The target is a single-stranded DNA-binding protein from an unclassified Pseudoalteromonas.

Target sequence: MSVIIEVMDTNNSHLPKPRTIKGKDGKADRVIYDQTAFAHLGGVFPVEMRLTHNDVSEVLEVGKYLLHPTSFKVGRFGGLEIDNFNMVLEPYTPAAK

Starting antibody Fv, numbered sequentially along each chain: VH: EVQLVESGGGLVQPGGSLRLSCAASGFTFSKYAMSWVRQAPGKGLEWVSVIGRFGSTYYADSVKGRFTISRHNSKNTLYLQMNSLRAEDTAVYYCARGRYYLDVWGQGTTVTVSS VL: DIVMTQSPSFLSASVGDRVTITCRASQGVLEYLLAWYQQKPGKAPKLLIYAADILQSGVPSRFSGSGSGTEFTLTISSLQPEDFATYYCQQNSGLSPMTFGQGTKLEIK

Backbone model:
Amino acid sequence: MSVIIEVMDTNNSHLPKPRTIKGKDGKADRVIYDQTAFAHLGGVFPVEMRLTHNDVSEVLEVGKYLLHPTSFKVGRFGGLEIDNFNMVLEPYTPAAK
Amino acid sequence: EVQLVESGGGLVQPGGSLRLSCAASGFTFSKYAMSWVRQAPGKGLEWVSVIGRFGSTYYADSVKGRFTISRHNSKNTLYLQMNSLRAEDTAVYYCARGRYYLDVWGQGTTVTVSS
Amino acid sequence: DIVMTQSPSFLSASVGDRVTITCRASQGVLEYLLAWYQQKPGKAPKLLIYAADILQSGVPSRFSGSGSGTEFTLTISSLQPEDFATYYCQQNSGLSPMTFGQGTKLEIK
Repeated sequence: MSVIIEVMDTNNSHLPKPRTIKGKDGKADRVIYDQTAFAHLGGVFPVEMRLTHNDVSEVLEVGKYLLHPTSFKVGRFGGLEIDNFNMVLEPYTPAAK
Repeated sequence: EVQLVESGGGLVQPGGSLRLSCAASGFTFSKYAMSWVRQAPGKGLEWVSVIGRFGSTYYADSVKGRFTISRHNSKNTLYLQMNSLRAEDTAVYYCARGRYYLDVWGQGTTVTVSS
Repeated sequence: DIVMTQSPSFLSASVGDRVTITCRASQGVLEYLLAWYQQKPGKAPKLLIYAADILQSGVPSRFSGSGSGTEFTLTISSLQPEDFATYYCQQNSGLSPMTFGQGTKLEIK
């Protein structure tokens, strides 16, 4: 996998920011967690993006991550798309030495 | 039911060692950061250490170099190896789930460091 | 390290009272990482409020939190007998280690 997502400490942007999603028709409110990340998409600079997590345990520490192929789906018009509900990021550890 | 159970506390001499264990159940252990927090007799809470779900470790300055946090995900167990113990390490040690907020706590295990 | 100072350290109140506990930080902290815990004698702490004002699941609605910057409050709108406990605030500001306030012991008259 070639897409690298980087979590950086830029003015605390990596820390989890909760956001409440209101429940409807008697359902409880939900809390989700946003953090800022940066996608390396082949340009000179990485591009800012938002990661959203359903649980605070999913929040990523500062570091680089590989976007796992299961994070993608084929959309209704046949295009390759990110499956925002199934994003999987795994630690990228470049070979030491 | 989410549950954390600590064990391994006891009486030890200064300079001694102990290993604490925390057995986790009722949740996917490998997906959570885990923390140790201690409470000296009659005192407040003091954070000791955290281990991330990918194995990164962080320590309070008061224990750095003496304590080692670790986890065994297939056994659903968190550990705290405590070396070079001092009288000021005397406390109830709590296992807790989380890194930023500690949403599940064990009942604690008591460590007494006394000559 | 960021020092969290609670006031009062000890509080006695009657069932039905409104109770307010204040937590002050030695420097600005991130409110979305500020939490409150309840600890009953002989028991482990229990998370009450996180992100300064979000109620943990299963916590009664009489508990509420507020604040930002260096000053945060926990309020119990109508004190119940089971609220006898010690209360701790907790900050986590990224680069500083997690720290707790010294605690506020709440007794019921």

All structures and outcomes here come from computational prediction, and none has been measured in an assay.

## VH Tyr100

In CDR-H3, Tyr100 rests against the target's Leu15, Pro16 and Val59. Would VH p.Tyr100Met be a stronger or a weaker candidate for binding? Much weaker, the prediction says.

The variant has no reliable modelled pose, so its contacts are unknown. A broad ring may cover these nonpolar loop residues in a way that a thin, flexible chain cannot.

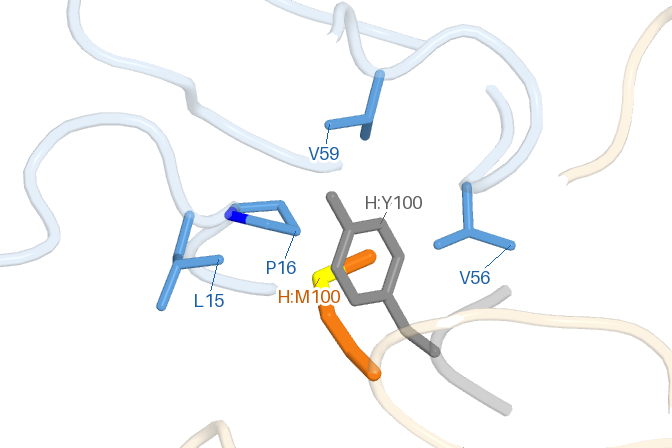
VH p.Tyr100Met by the target's Leu15, Pro16, Val56 and Val59, with the old side chain gray, the new one orange and target residues blue. Throughout, dashed lines are the polar contacts of just the one model drawn; some don't hold up in repeat predictions, and the text doesn't count them.

## VH Phe54

Phe54 of CDR-H2 lies against the target's strand residues Tyr65 and Pro91. Would VH p.Phe54Glu bind any differently from the baseline, the best design so far? Yes, far more weakly, as modelled.

The complex cannot be placed with confidence. Putting a water-loving carboxylate against two rings probably sacrifices hydrophobic packing.

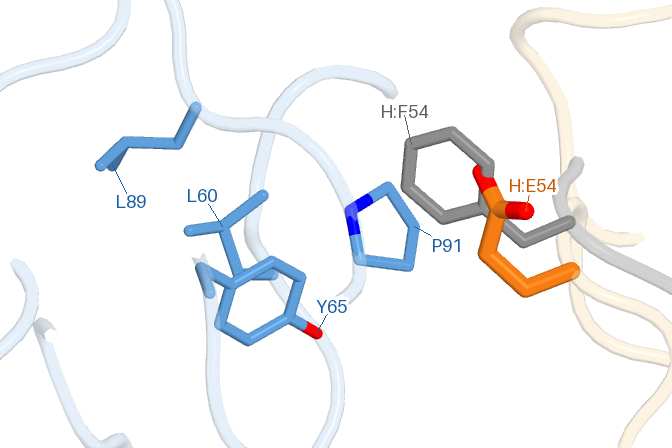
VH p.Phe54Glu with the target's Leu60, Tyr65, Leu89 and Pro91.

## VH Tyr101

Tyr101, in CDR-H3, touches Val56 on a target helix. Does VH p.Tyr101Phe improve binding? No, predicted binding stays about the same.

Phenylalanine keeps the Val56 contact, which suggests that the hydroxyl adds little. Tyrosine stays.

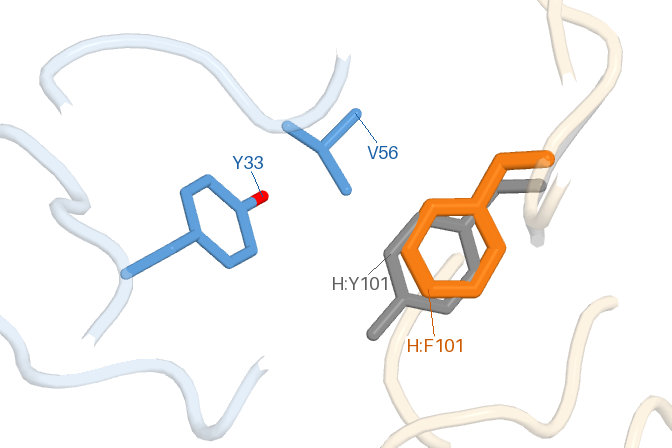
VH p.Tyr101Phe with the target's Tyr33 and Val56.

## VH Tyr101 again

VH p.Tyr101Trp enlarges the ring that meets the target's Val56. Is binding preserved? Preserved and improved, by prediction, so this becomes the baseline.

Tryptophan keeps Val56 and also reaches the target's Tyr33, and spanning the two probably explains the gain. Elsewhere, VL Ala51 picks up the target's Pro18, while VL Tyr32 lets go of Pro16.

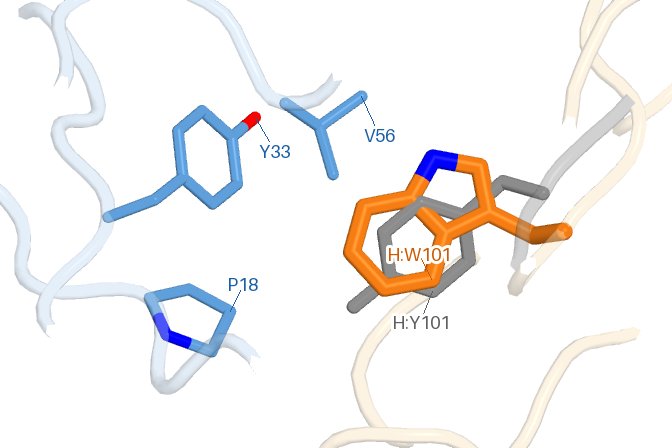
VH p.Tyr101Trp with the target's Pro18, Tyr33 and Val56.

## VL Tyr50

In the new baseline, framework residue Tyr50 leans on the target's Tyr33 and hydrogen-bonds to it. Would VL p.Tyr50Trp make a stronger or a weaker candidate? Far weaker, it seems from the prediction.

Tryptophan touches the target's Val31 and Tyr33 but loses the hydrogen bond. VL Ala51 and Ile54 both come off the target's Pro18, and Ile54 also leaves Val31. The rigid double ring may be wedging the neighboring loop away.

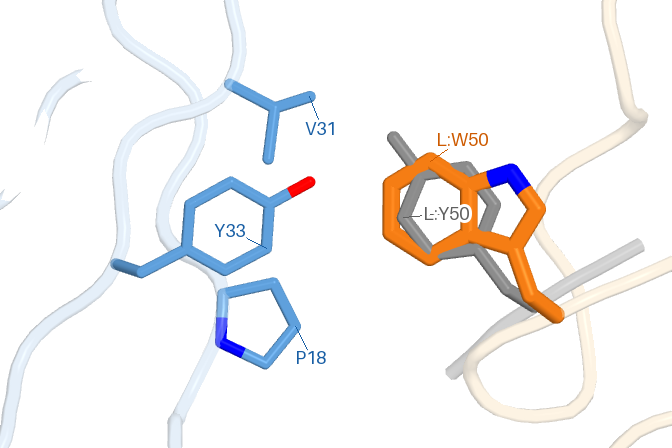
VL p.Tyr50Trp with the target's Pro18, Val31 and Tyr33.

## VH Ser56 and VL Leu33

Ser56 in CDR-H2 hydrogen-bonds to the target's Glu61, and Leu33 in CDR-L1 covers the target's Leu15 and Pro16. Would VH p.Ser56Lys + VL p.Leu33Asn bind any differently? Yes, it is expected to bind more weakly.

Lysine bonds to the backbone of the target's Val62 instead, and asparagine only grazes Leu15. Also lost are VH Arg99's salt bridge to Glu61, VL Leu30's contact with the target's Asn12 and VL Tyr50's hydrogen bond. A polar amide seems ill suited to a nonpolar patch, but this variant alone cannot separate the two changes.

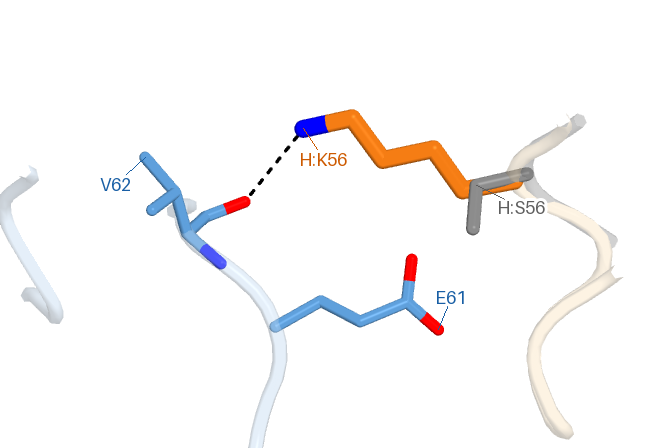
VH p.Ser56Lys, one of the paired changes, with the target's Glu61 and Val62.

## VH Arg99

Arg99 of CDR-H3 lies along the target's Glu61 and forms a salt bridge with it. Does VH p.Arg99Tyr make for better binding? No, computed binding is worse.

Tyrosine still touches Glu61 but is uncharged, so the missing salt bridge is the likely cost.

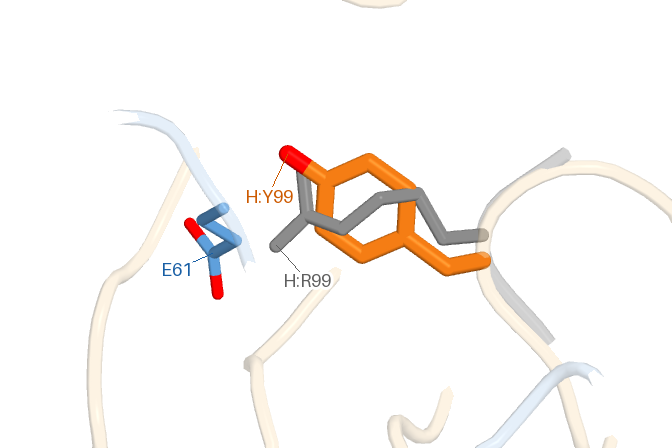
VH p.Arg99Tyr with the target's Glu61.

## VH Arg53 and VL Ala51

Arg53 in CDR-H2 rests on the target's Glu58, and Ala51 in CDR-L2 on the target's Pro18. Is binding preserved with VH p.Arg53Asn + VL p.Ala51Leu? No, it is predicted to fall.

Asn53 trades Glu58 for a backbone hydrogen bond with Glu61, while Leu51 touches Pro18 and the target's Tyr33. VH Tyr100 gains Val56, but VL Leu33 loses Pro16, VL Ile54 loses Pro18 and VL Tyr50 loses its hydrogen bond. Either the shorter reach at VH 53 or the extra bulk at VL 51 could be responsible.

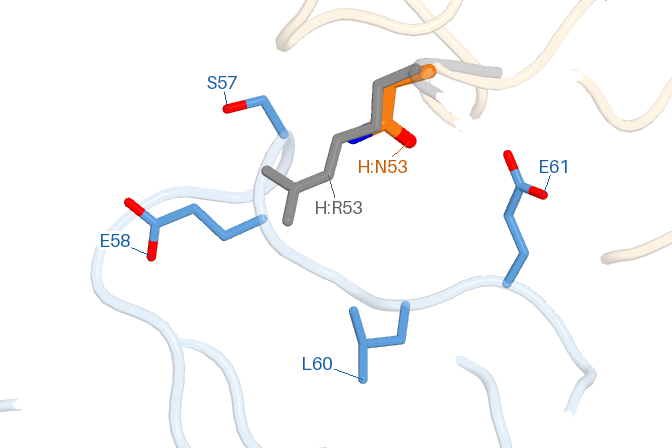
VH p.Arg53Asn, one of the paired changes, with the target's Ser57, Glu58, Leu60 and Glu61.

## VL Ala51

VL p.Ala51Phe swaps the methyl group beside the target's Pro18 for a ring. Is the candidate stronger or weaker? Weaker, as modelled.

Phenylalanine reaches the target's Pro16, Pro18 and Tyr33, but its neighbors shift. VL Tyr32 trades the target's Lys17 for Leu15, VL Ile54 leaves Val31, and VL Tyr50's hydrogen bond goes, just as it does in the leucine variant. Bulk here seems to disrupt more than it adds.

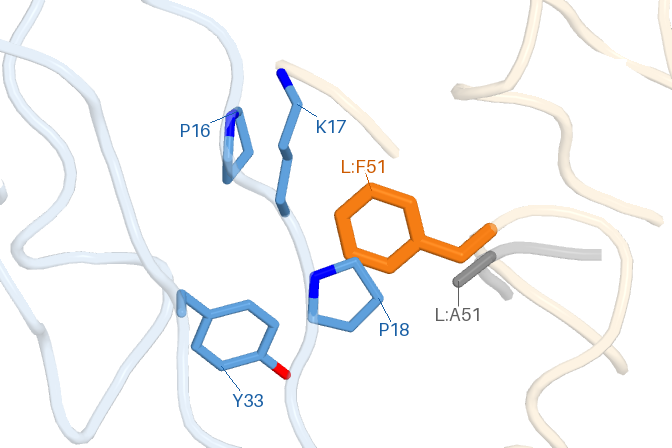
VL p.Ala51Phe with the target's Pro16, Lys17, Pro18 and Tyr33.

## VL Tyr50 again

Tyr50 offers the target's Tyr33 both ring packing and a hydrogen bond. Would VL p.Tyr50Arg differ from the baseline? Yes, it is predicted to bind more strongly, and it becomes the baseline.

Arginine keeps the hydrogen bond without the packing. VH Tyr100 gains the target's Val56, while VL Ala51 loses Pro18. A flexible donor may reach Tyr33 with less crowding than a ring, though the contacts do not fully explain the gain.

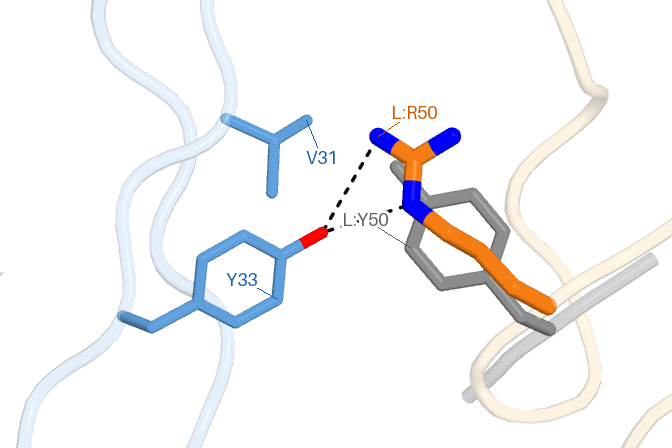
VL p.Tyr50Arg with the target's Val31 and Tyr33.

## VH Ser56

Ser56 gives the target's Glu61 a neutral hydrogen bond. Does VH p.Ser56Arg bind better? No, the prediction is about the same, and serine stays.

Arginine lies against Glu61, forms a salt bridge with it and bonds to the backbone of the target's Val62. VL Tyr32 also regains Pro16. The cost of ordering and desolvating a long charged chain may cancel these additions.

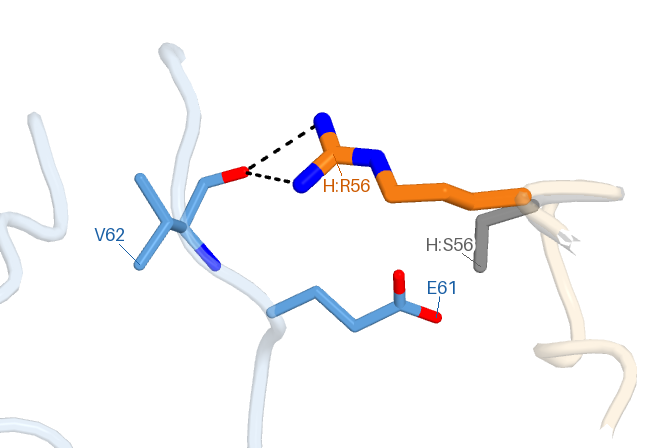
VH p.Ser56Arg with the target's Glu61 and Val62.

## VH Trp101

Trp101 spans the target's Tyr33 and Val56. Is binding preserved in VH p.Trp101Met? No, modelled binding is reduced.

Methionine keeps only Val56. Next door, VH Tyr100 slips from the target's Val56 and Val59 toward Leu15, and VL Tyr32 picks up Pro16. A large ring at VH 101 probably both reaches Tyr33 and steadies its neighbor.

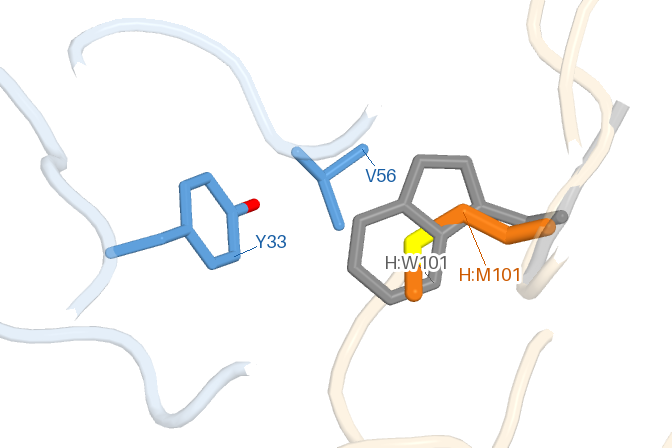
VH p.Trp101Met with the target's Tyr33 and Val56.

## VL Leu33

Leu33 sits against the target's Leu15 and Pro16. Would the shorter VL p.Leu33Val be a stronger or a weaker candidate? The prediction makes it much weaker.

Valine holds Leu15 but misses Pro16. VL Tyr32 moves onto Pro16, VH Tyr100 trades Val56 for Leu15, and VL Ile54 loses the target's Val31. Being nonpolar is apparently not enough, and leucine's length seems to matter too.

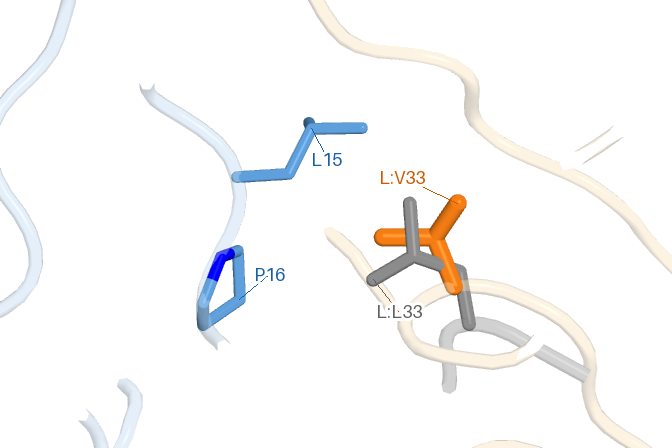
VL p.Leu33Val with the target's Leu15 and Pro16.

## VH Ser56 again

VH p.Ser56Lys, now on its own, replaces the serine bonded to the target's Glu61. Would it bind any differently? No, essentially no differently in the model, so the baseline holds.

Lysine only brushes the target's Glu61 and Val62, and VH Arg99 keeps its salt bridge while losing its packing on Glu61. The position looks tolerant. That points to VL p.Leu33Asn as the likelier problem in the earlier pair, although the baseline has since changed.

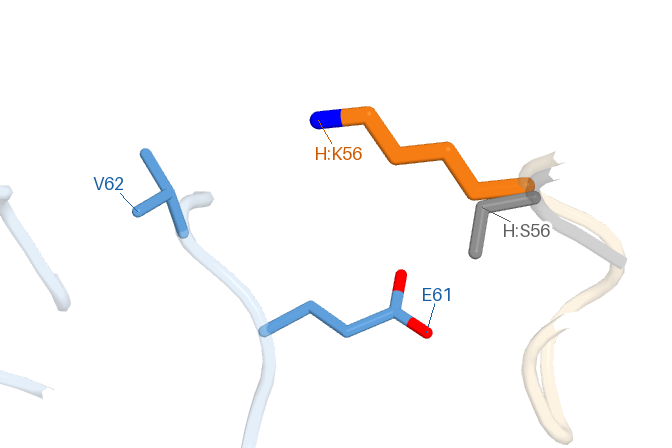
VH p.Ser56Lys with the target's Glu61 and Val62.

## VH Phe54 again

Phe54's ring meets the target's Tyr65 and Pro91. Does VH p.Phe54Leu improve on it? No, binding is expected to be worse.

Leucine retains Pro91 but not Tyr65, and VH Arg99 loses both its packing and its salt bridge with the target's Glu61. Taken with the larger drop for glutamate, this suggests that a nonpolar chain does part of the job and an aromatic ring does it better.

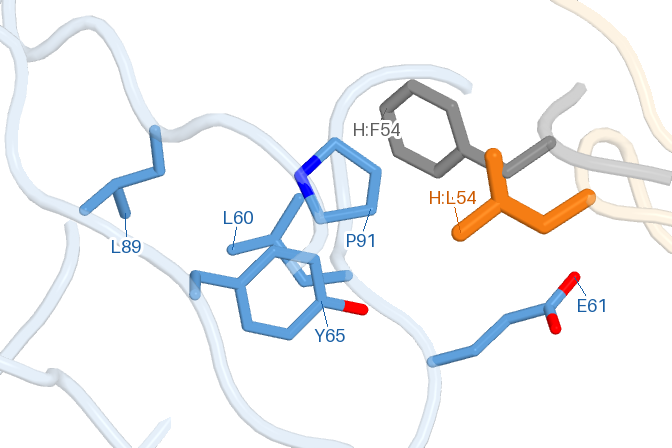
VH p.Phe54Leu with the target's Leu60, Glu61, Tyr65, Leu89 and Pro91.

## VH Tyr32

In CDR-H1, Tyr32 touches Ser57 on the target's helix. Is binding preserved with VH p.Tyr32Glu? Yes, essentially preserved in the prediction, and the baseline keeps tyrosine.

Glutamate gives up Ser57 and sits near the like charge of the target's Asp55. That this costs so little suggests a peripheral position, perhaps one where water screens the repulsion.

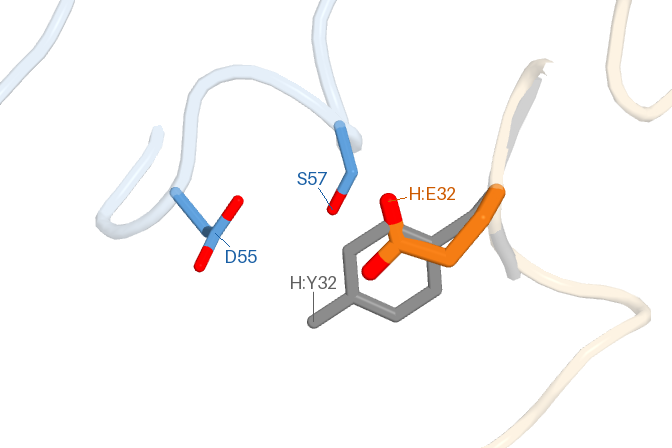
VH p.Tyr32Glu with the target's Asp55 and Ser57.

## VL Asn92 and Pro97

Neither of these CDR-L3 residues makes lasting contact with the target. Would VL p.Asn92Tyr + p.Pro97Lys be a stronger or a weaker candidate? Stronger, by prediction, and both changes join the baseline.

Tyr92 just skims the target's Leu15, and Lys97 has no stable contact. VH Tyr58 recovers the hydrogen bond to the target's Glu61 that it has in the starting design. The direct contacts explain little, so the effect may come through loop shape, and neither change can be credited alone.

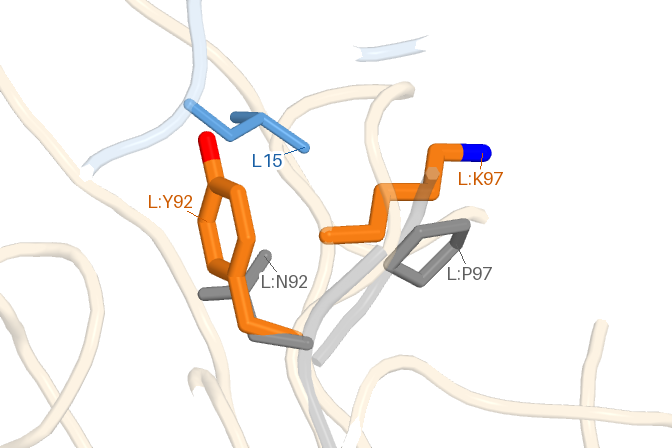
VL p.Asn92Tyr + p.Pro97Lys with the target's Leu15.

## VH Arg53

Arg53 now rests on the target's Glu58 and hydrogen-bonds to the backbone of Ser57 and Glu58. Would VH p.Arg53Tyr bind any differently? Yes, more weakly, as computed, so arginine stays.

Like asparagine before it, tyrosine leaves the helix and makes a backbone hydrogen bond with the target's Glu61. VH Tyr58 loses its own bond to Glu61. Arginine's long reach and hydrogen-bond donors probably suit the helix's backbone carbonyls better.

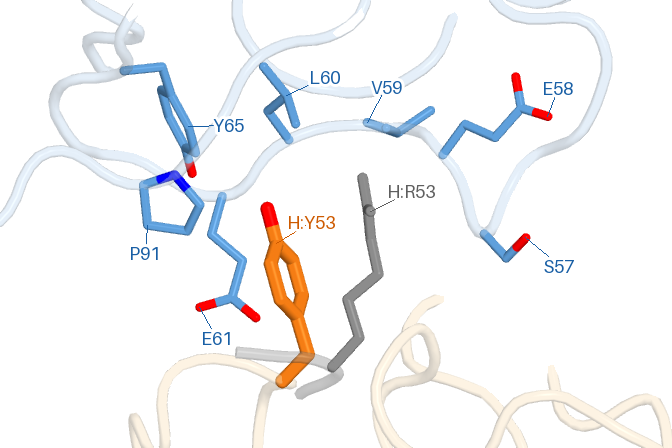
VH p.Arg53Tyr with the target's Ser57, Glu58 and Glu61 among nearby residues.

## What this target wants

The best design carries VH p.Tyr101Trp and VL p.Tyr50Arg + p.Asn92Tyr + p.Pro97Lys. It has a confidently modelled interface and is predicted to bind far better than the starting design.

Final sequence: VH: EVQLVESGGGLVQPGGSLRLSCAASGFTFSKYAMSWVRQAPGKGLEWVSVIGRFGSTYYADSVKGRFTISRHNSKNTLYLQMNSLRAEDTAVYYCARGRYWLDVWGQGTTVTVSS VL: DIVMTQSPSFLSASVGDRVTITCRASQGVLEYLLAWYQQKPGKAPKLLIRAADILQSGVPSRFSGSGSGTEFTLTISSLQPEDFATYYCQQYSGLSKMTFGQGTKLEIK

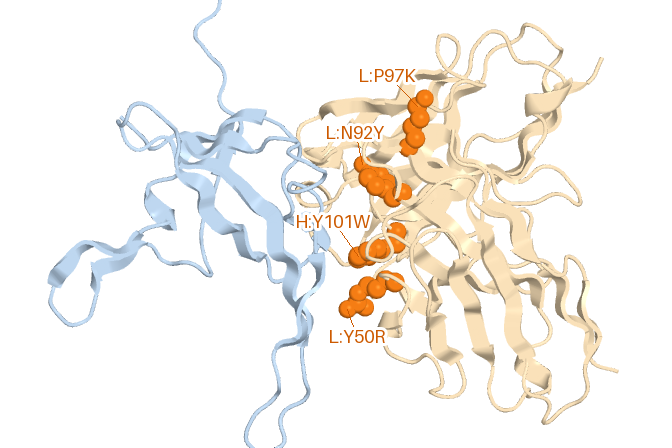
The final complex, with the target pale blue, the binder pale orange and side chains that differ from the start as orange spheres.

The predictions favor well-fitted nonpolar side chains over the target's hydrophobic patches. That means tyrosine at VH 100 against Pro16, Val56 and Val59, tryptophan at VH 101 across Tyr33 and Val56, phenylalanine at VH 54 on Tyr65 and Pro91, and leucine at VL 33 on Leu15 and Pro16.

For polar contacts they favor arginine: at VH 99 to pair with the target's Glu61, at VH 53 to hold the backbone of Ser57 and Glu58, and at VL 50 to bond with Tyr33. VL Tyr92 and Lys97 are favored as a pair, while VH 32 and VH 56 tolerate the changes tried without gaining from them.

They disfavor methionine in place of the CDR-H3 rings, a negative charge at VH 54, a shorter residue at VL 33, and large rings at VL 50 or 51, where tryptophan and phenylalanine respectively add contacts of their own but cost their neighbors theirs.